Mutating an antibody Fv against a Bacillota transcriptional regulator

A lysine stood out among the nonpolar side chains on the strands of this target, a transcriptional regulator from Bacillota. It offered a binder both a long hydrocarbon stem to lie against and a positively charged tip to pair with. The structures and binding effects described here were predicted by a model, and none should be taken as an experimental result.

Target sequence: MHYLPAEERADVFAGYQRYTRDGGLHVFNVFVQKPFIAPPPENEPFAYPWHSGELLALYRDWLIRDSAEVVFDCNSSGVPHQHAMAKIAAQKVGG

Starting antibody Fv: VH: QVQLRESGPGLVKPSQTLSLTCTVSGDSISPGDYAWNWIRQRPGRGLEWIGYIFYSGNTHYNPSLRSRIAISLETAKNQLSLRLSSVSAADTAIYYCARSPSFFFIIPDNDGLEFWGQGTLVTVSS VL: DIQMTQSPSSLSASVGDRVTITCRASHNVGIFLNWYQQKPGKAPKLLIYAADNLHSGVPSRFSGSGSRTDFTLTISSLQPEDFAAYYCQQSSNMTLTFGQGTRLEIK

Co-folded model of the target and the binder:
């Protein structure tokens, strides 16, 4: 996910979406780029950040069961830092 | 189908380092959408998450234990390991390894700790 | 840190009873809440994921509900094999937190 270049996202997610049965649930958490959040430590995924709204747009035709954007402190990798994260739970309509 | 099995010494002396290995069979530790977890359960107590590691080598730890934890992969042996330093009697527990979907991608059919090892008891005693 | 509090910590019930166990999060966890069953001497077993989805092979007498901070596990008609410990667990951030557990015993 964090290693997915922006130009490939539409095709990759269309594949995930096509192979999901009606009523299936997709849950994703992605780091989003914010001017007040420093780049993550070198030992964490950082190559291809997402922009706010990108994940939602991929699921515009699905039922959005939950969605949020959060900022939280992280020290689980051994280097104190913050993440901005977009979260989605989307359900394929048909069930 | 994936199976996990913990191994290591059953007895560790105080102040030493506890070292455990989880051997994965039926599937491989490879690039993908999984996190490889360690969880423990002290006698008569509930479950406590220790941390997880991705195939990339990135780790995330329980903040209360972080300073003493190191989780690593040995992908050539299809294994993950846990090291817990400076142990005391409070670290006596059953230790489990388990696989979950990656925090960043949840497979449509489940997002939980679906596959667990059988657990291994580690006693910290003089 | 997100804390997960289960209620009750233990209960006694008879076969055939309807049982309800609750889980409360200190912060909004959305629907990112799982339930596990653990029998003595065994590893935990996933029952419910994403608050209300039954894991494959789990009997339909188990159900989950709730969102945000308040969640419920229900067993509609208790069977002898259901006497076990039950744990909730949040997965809404990069860390995982279990509730303290609920022990379900034969009356």

Numbering runs sequentially along each chain and follows no antibody scheme. Binder residues are marked heavy-chain or light-chain, and all others belong to the target. In the starting model, the lysine, K87, lay against light-chain F32, while CDR-H3 ran along target residues H26 to F31. Each trial mutated the parent sequence, meaning the best design up to that point, and was compared with it.

Trial 1 combined heavy-chain Y61F in CDR-H2 with heavy-chain D109T in CDR-H3. The tyrosine had no lasting target contact, while the aspartate formed a salt bridge with R21. The prediction was essentially unchanged, and neither mutation was kept. The phenylalanine grazed S76, and the threonine found no steady partner. The lost salt bridge may have been worth little, as is common for charge pairs exposed to water.

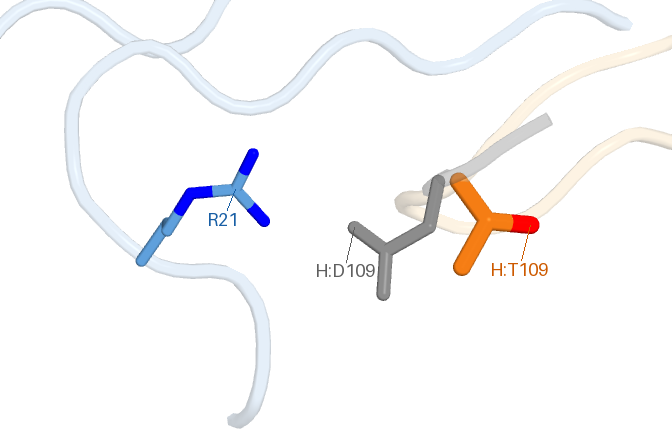
Heavy-chain D109T near target R21, with the old side chain in gray, the new one in orange and the target in blue. The close-ups each come from a single predicted structure, whose polar contacts are dashed; the text goes by what most predictions agree on, which may be fewer bonds.

Trial 2 replaced two prolines, through heavy-chain P31G in CDR-H1 and heavy-chain P108A in CDR-H3. The first made no steady contact, and the second rested on H26. The pair came out ahead in the prediction and entered the parent sequence. The binder shifted on the target: heavy-chain A108 made a backbone-to-backbone hydrogen bond with V27, and heavy-chain I107 settled against F13, Y16 and F28, although light-chain S92 lost its backbone hydrogen bond to K87. Proline lacks an amide hydrogen and restricts the backbone, so alanine may have freed the loop to pair with the target strand in a new way. Neither mutation was tried alone, so the credit could not be divided.

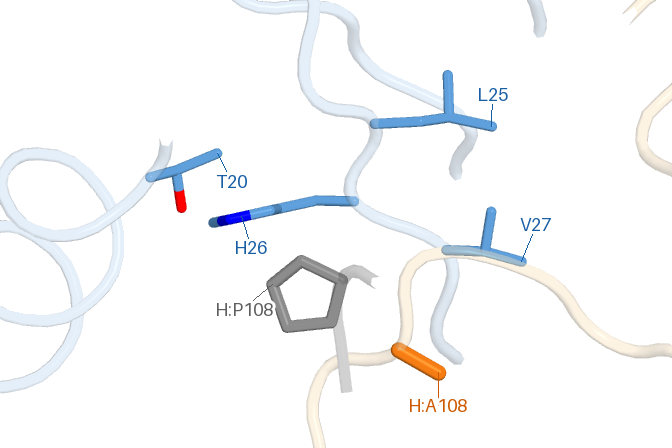
Heavy-chain P108A with target T20, L25, H26 and V27.

In trial 3, light-chain S91D changed a CDR-L3 serine that had a backbone hydrogen bond to K87. The design finished level with the parent sequence in the prediction and was set aside. The aspartate only brushed K87, and heavy-chain D111 lost its salt bridge to that lysine. Backbone pairing with V27 also moved from heavy-chain A108 to heavy-chain I106. Adding an acid near the lysine apparently rearranged the contacts without improving them.

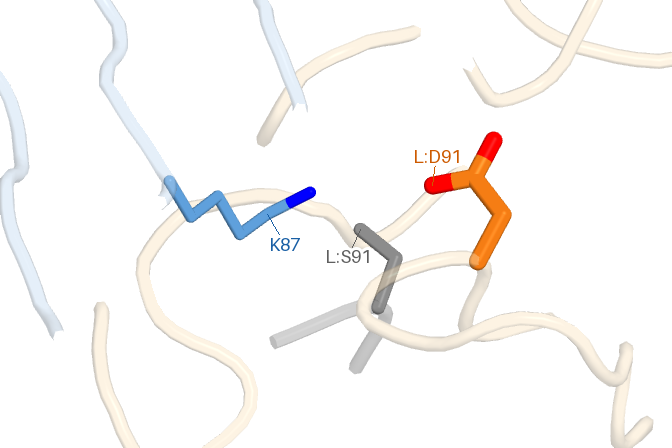
Light-chain S91D beside target K87.

Trial 4 tested light-chain S92L at the neighboring serine, which by then only skimmed M85 and K87. The result was a predicted gain, and the leucine was carried forward. It kept those light contacts and also just reached A68 and V70. A larger nonpolar side chain probably suited this mostly hydrophobic patch, though such faint contacts made the explanation tentative.

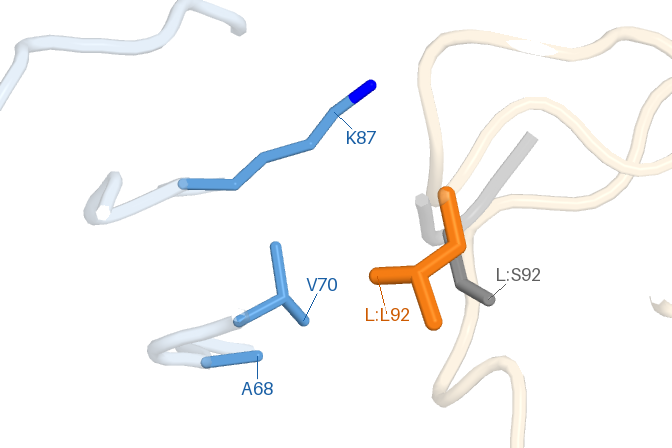
Light-chain S92L with target A68, V70 and K87.

Trial 5 made light-chain G30N in CDR-L1, where the glycine lay just within reach of D66. This design came out behind in the prediction, so glycine stayed. The asparagine pressed against D66 and hydrogen-bonded to the backbone of S67. These added contacts did not explain the loss, a reminder that a design can touch more of its target and still fare worse.

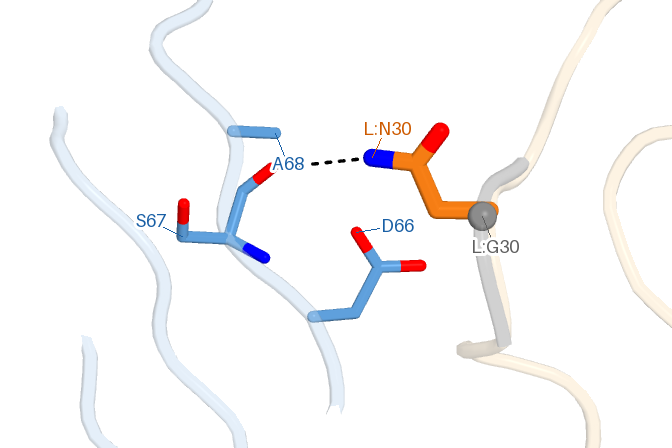
Light-chain G30N with target D66, S67 and A68.

Trial 6 introduced heavy-chain A108K at the alanine whose backbone paired with V27. The prediction hardly moved, and the alanine was retained. Lysine made the same hydrogen bond, while elsewhere heavy-chain N58 met P45 and heavy-chain F105 met L4. Since a short and a long side chain did equally well, this position seemed to work through its backbone, which in both could donate a hydrogen bond as proline's could not.

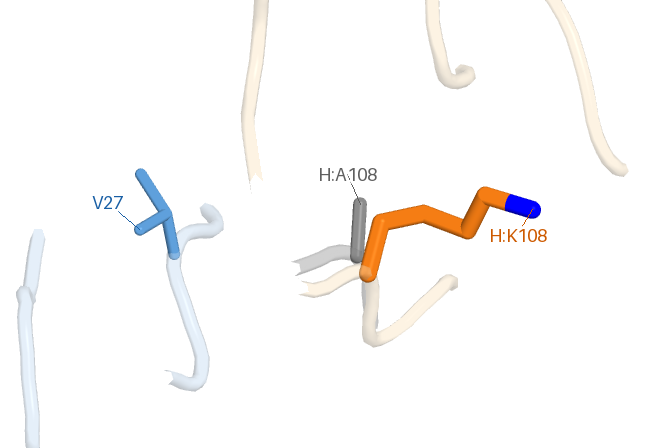
Heavy-chain A108K beside target V27.

In trial 7, heavy-chain N110D put a charge on a CDR-H3 residue that lightly touched V27. A predicted loss followed, and the mutation was dropped. The aspartate held no steady contact, heavy-chain F103 lost its backbone pairing with N29, and heavy-chain I107 came away from F13 and H26. The new acid sat between heavy-chain D109 and D111, so repulsion within the loop may have disturbed its fit.

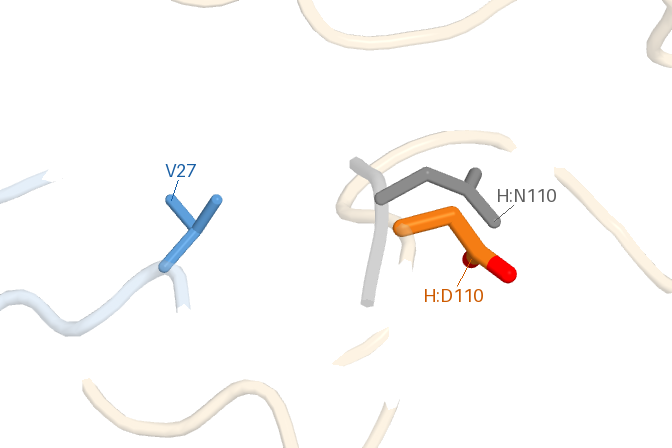
Heavy-chain N110D near target V27.

Trial 8 paired heavy-chain F105W in CDR-H3 with light-chain D52E in CDR-L2. The phenylalanine lay on target residues H2 and Y3, and the aspartate formed a salt bridge with R65. There was no clear predicted gain or loss, and the parent sequence stood. Both replacements kept their predecessors' contacts, and heavy-chain N58 picked up P45. Each site appeared to have room for a larger residue of similar chemistry, with no evident reward for it.

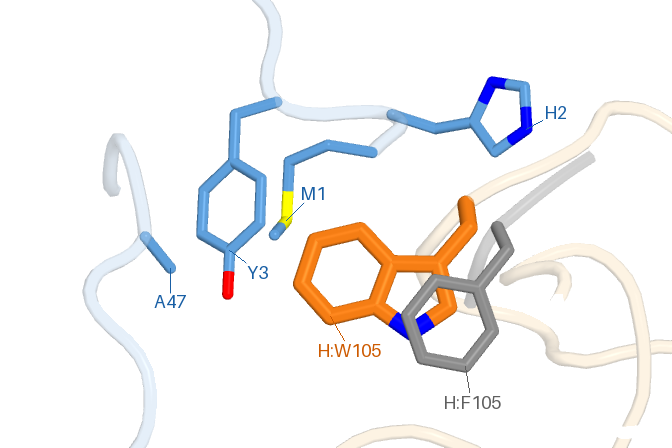
Heavy-chain F105W with target M1, H2, Y3 and A47.

Trial 9 tested light-chain I31P. This CDR-L1 isoleucine nestled against R65, D66 and A89 and made a backbone hydrogen bond to D66. The design came out far behind in the prediction and was discarded. The model could not place the binder with confidence, so no new contacts could be read. Proline probably compromised both the side-chain fit and the backbone hydrogen bond.

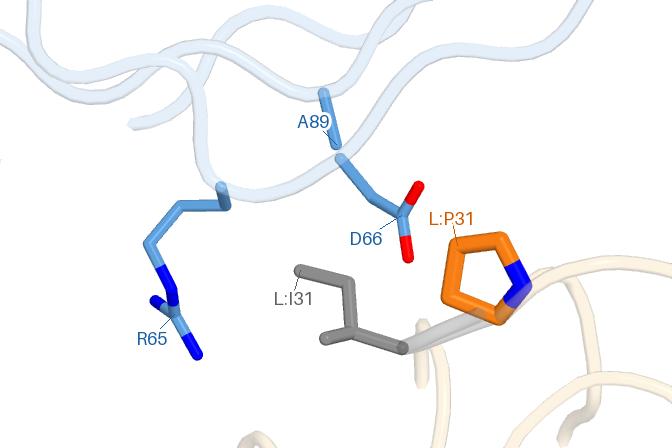
Light-chain I31P with target R65, D66 and A89.

Trial 10 lengthened a CDR-H3 acid with heavy-chain D111E. The aspartate had leaned on V27 while forming a salt bridge with K87. The prediction showed a loss, and the aspartate remained. Glutamate kept the salt bridge but left V27. Backbone pairing with N29 slipped from heavy-chain F103 to heavy-chain F104, and heavy-chain I107 lost F13. The extra methylene may have displaced the loop, suggesting that length mattered here even with the charge preserved.

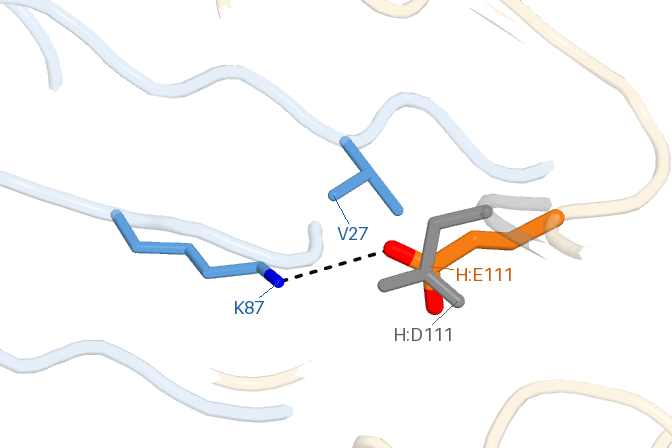
Heavy-chain D111E with target V27 and K87.

Trial 11 joined heavy-chain Y55F in CDR-H2 to light-chain N93D in CDR-L3. The old residues had only glancing contacts, with Y3 and M85 respectively. The pair roughly tied with the parent sequence in the prediction and was not adopted. Neither new residue held a steady target contact, consistent with both positions lying at the fringe of the interface.

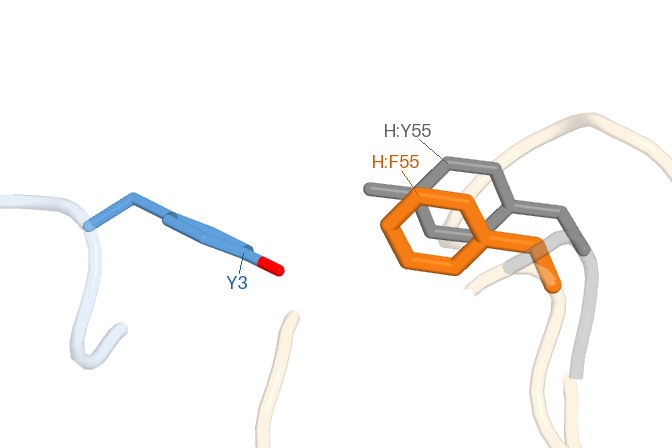
Heavy-chain Y55F near target Y3.

In trial 12, heavy-chain F103Y added a hydroxyl to a CDR-H3 residue that lay against N29 and paired with its backbone. The predicted outcome was about the same, leaving the parent sequence as it was. Tyrosine kept only a faint contact with N29, and heavy-chain F105 moved off Y3. The contacts did not reveal why these losses carried no clear cost.

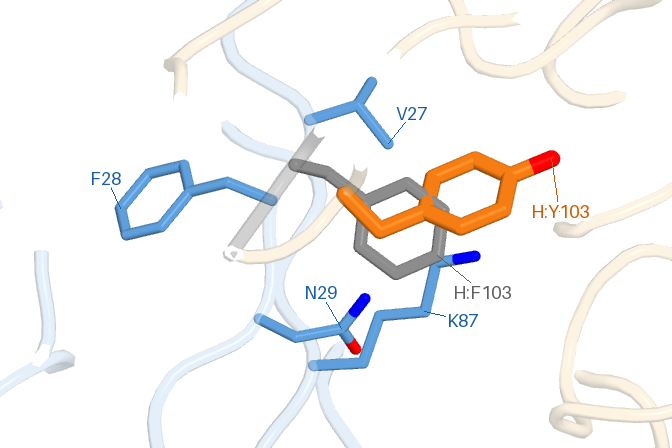
Heavy-chain F103Y with target V27, F28, N29 and K87.

Trial 13 made light-chain F32I in CDR-L1, where the phenylalanine spread across D66, K87, I88 and A89. The predicted loss was large, and the mutation was rejected. The binder changed position, and the isoleucine lay on V27 instead. Backbone pairing with N29 passed to heavy-chain F104, and heavy-chain F105 traded target H2 and Y3 for M1. A broad, flat ring probably covered this surface, and helped orient the whole Fv, in a way that a shorter branched side chain could not.

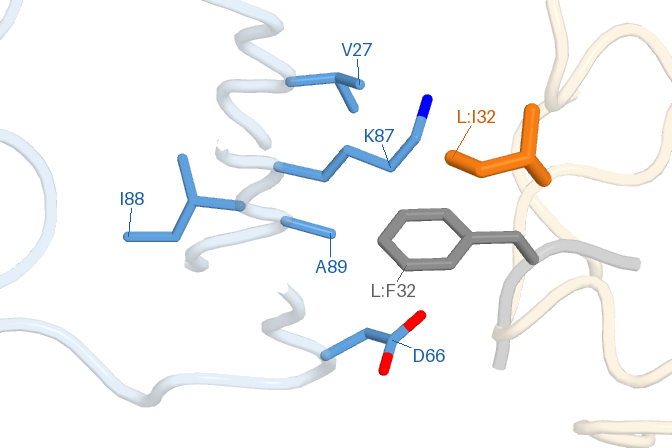
Light-chain F32I with target V27, D66, K87, I88 and A89.

Trial 14 introduced light-chain N53K at a CDR-L2 asparagine that grazed L25 and R65. It came out neither ahead nor behind in the prediction and was not kept. The lysine brought a positive charge close to that of R65, while heavy-chain S56 gained contact with P45. Water may have screened the repulsion at this lightly engaged position.

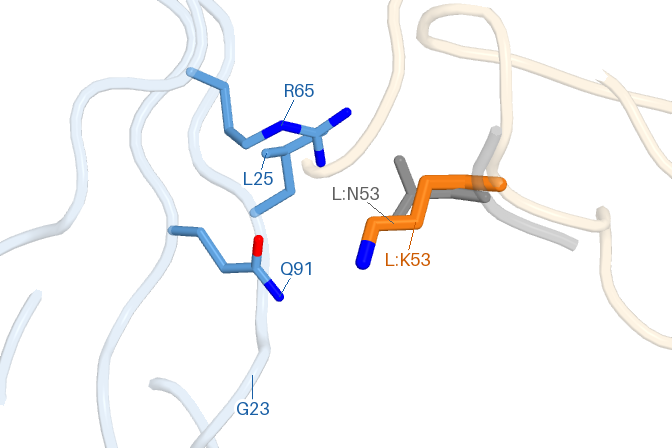
Light-chain N53K with target G23, L25, R65 and Q91.

Trial 15 combined heavy-chain D109N with light-chain G30K. The aspartate had brushed L25 and V27, and the glycine D66. The prediction stayed about level, and both mutations were left behind. The asparagine lightly touched L25, H26 and V27, while the lysine stretched along D66, S67 and A68. The wider contact brought no evident benefit, although opposing effects of the two mutations could not be excluded.

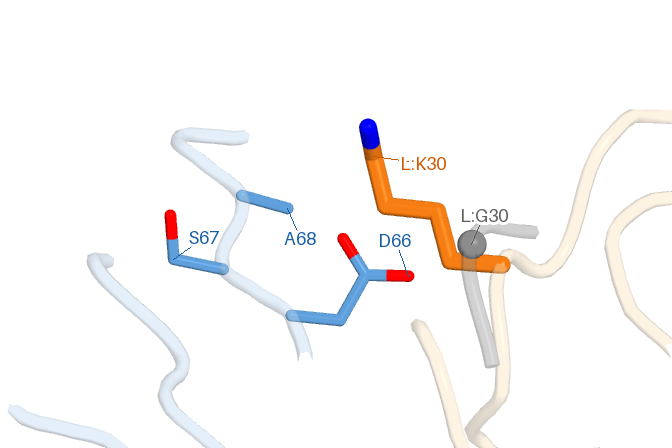
Light-chain G30K with target D66, S67 and A68.

Trial 16 tested light-chain I31F, again replacing the isoleucine that fitted against R65, D66 and A89. The prediction put it far behind the parent sequence, and isoleucine stayed. Phenylalanine preserved the backbone hydrogen bond and the contacts with R65 and D66, but lost A89. CDR-H3 also rearranged, gaining some contacts while heavy-chain I107 left H26. Taken with the proline result, this suggested that the site depended on isoleucine's shape and that the hydrogen bond alone was not enough.

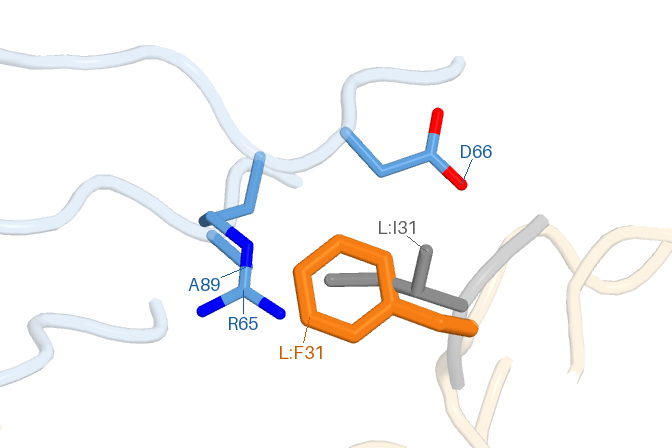
Light-chain I31F with target R65, D66 and A89.

Trial 17 paired heavy-chain F104L with light-chain G30R. The CDR-H3 phenylalanine sat against N29, F31 and M85 and paired with the backbone of M1, while the glycine just reached D66. Together the mutations gave a predicted loss and were dropped. Leucine retained only F31, whereas arginine lay against D66 and formed a salt bridge with it. Reduced packing by the leucine was a plausible cause, but replacing this glycine had been costly in trial 5, so either mutation could have contributed.

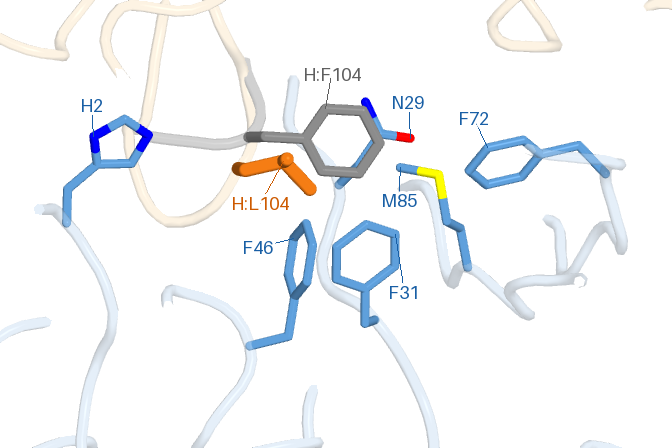
Heavy-chain F104L with target H2, N29, F31, F46, F72 and M85.

Trial 18 made heavy-chain F103L, at the phenylalanine that rested on N29 and paired with its backbone. It came out ahead in the prediction and joined the parent sequence. Leucine preserved the backbone pairing and fitted against V27 and F28 as well as N29. Its smaller aliphatic side chain probably sat closer to the strand than the ring of either phenylalanine or tyrosine.

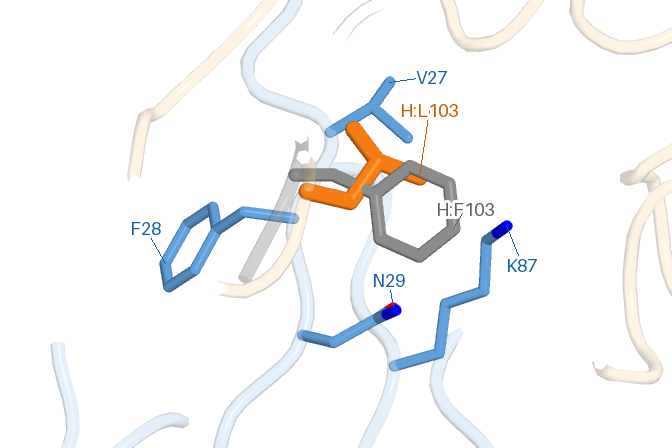
Heavy-chain F103L with target V27, F28, N29 and K87.

That design was the best overall, carrying heavy-chain P31G, F103L and P108A together with light-chain S92L. It came out far ahead of the starting Fv in the prediction, and its interface was modelled with moderate confidence.

Final antibody Fv: VH: QVQLRESGPGLVKPSQTLSLTCTVSGDSISGGDYAWNWIRQRPGRGLEWIGYIFYSGNTHYNPSLRSRIAISLETAKNQLSLRLSSVSAADTAIYYCARSPSLFFIIADNDGLEFWGQGTLVTVSS VL: DIQMTQSPSSLSASVGDRVTITCRASHNVGIFLNWYQQKPGKAPKLLIYAADNLHSGVPSRFSGSGSRTDFTLTISSLQPEDFAAYYCQQSLNMTLTFGQGTRLEIK

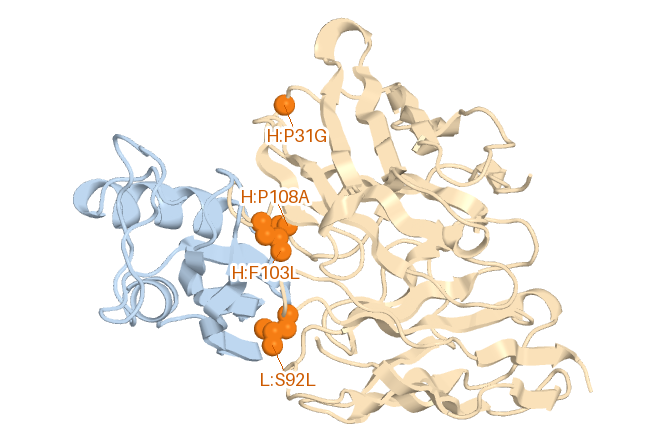
The whole final complex, with the target in pale blue, the binder in pale orange and the side chains that differ from the start as orange spheres.

Against this target, the predictions favored a CDR-H3 that paired backbone to backbone with a target strand, through heavy-chain L103 at N29 and heavy-chain A108 at V27. The first position did better with leucine than with an aromatic ring, and the second accepted alanine or lysine, both of which have an amide hydrogen. Large nonpolar side chains accompanied this pairing, with heavy-chain F104 against N29, V30, F31, F72 and M85, and heavy-chain I107 against M1, F13, Y16, H26 and F28. K87 was better served by the short acid of heavy-chain D111 than by glutamate.

The predictions depended most sharply on light-chain I31 and F32, a branched aliphatic residue and an aromatic ring covering the surface around D66 and A89. They also favored light-chain L92 against V70, and accepted either acid at light-chain position 52 opposite R65. The changes to avoid were proline or phenylalanine at light-chain 31, isoleucine at light-chain 32, asparagine at light-chain 30, an added acid at heavy-chain 110 and a longer one at heavy-chain 111. No trial that added a charge gave a predicted gain. What the predictions rewarded was backbone pairing supported by well-fitted nonpolar side chains.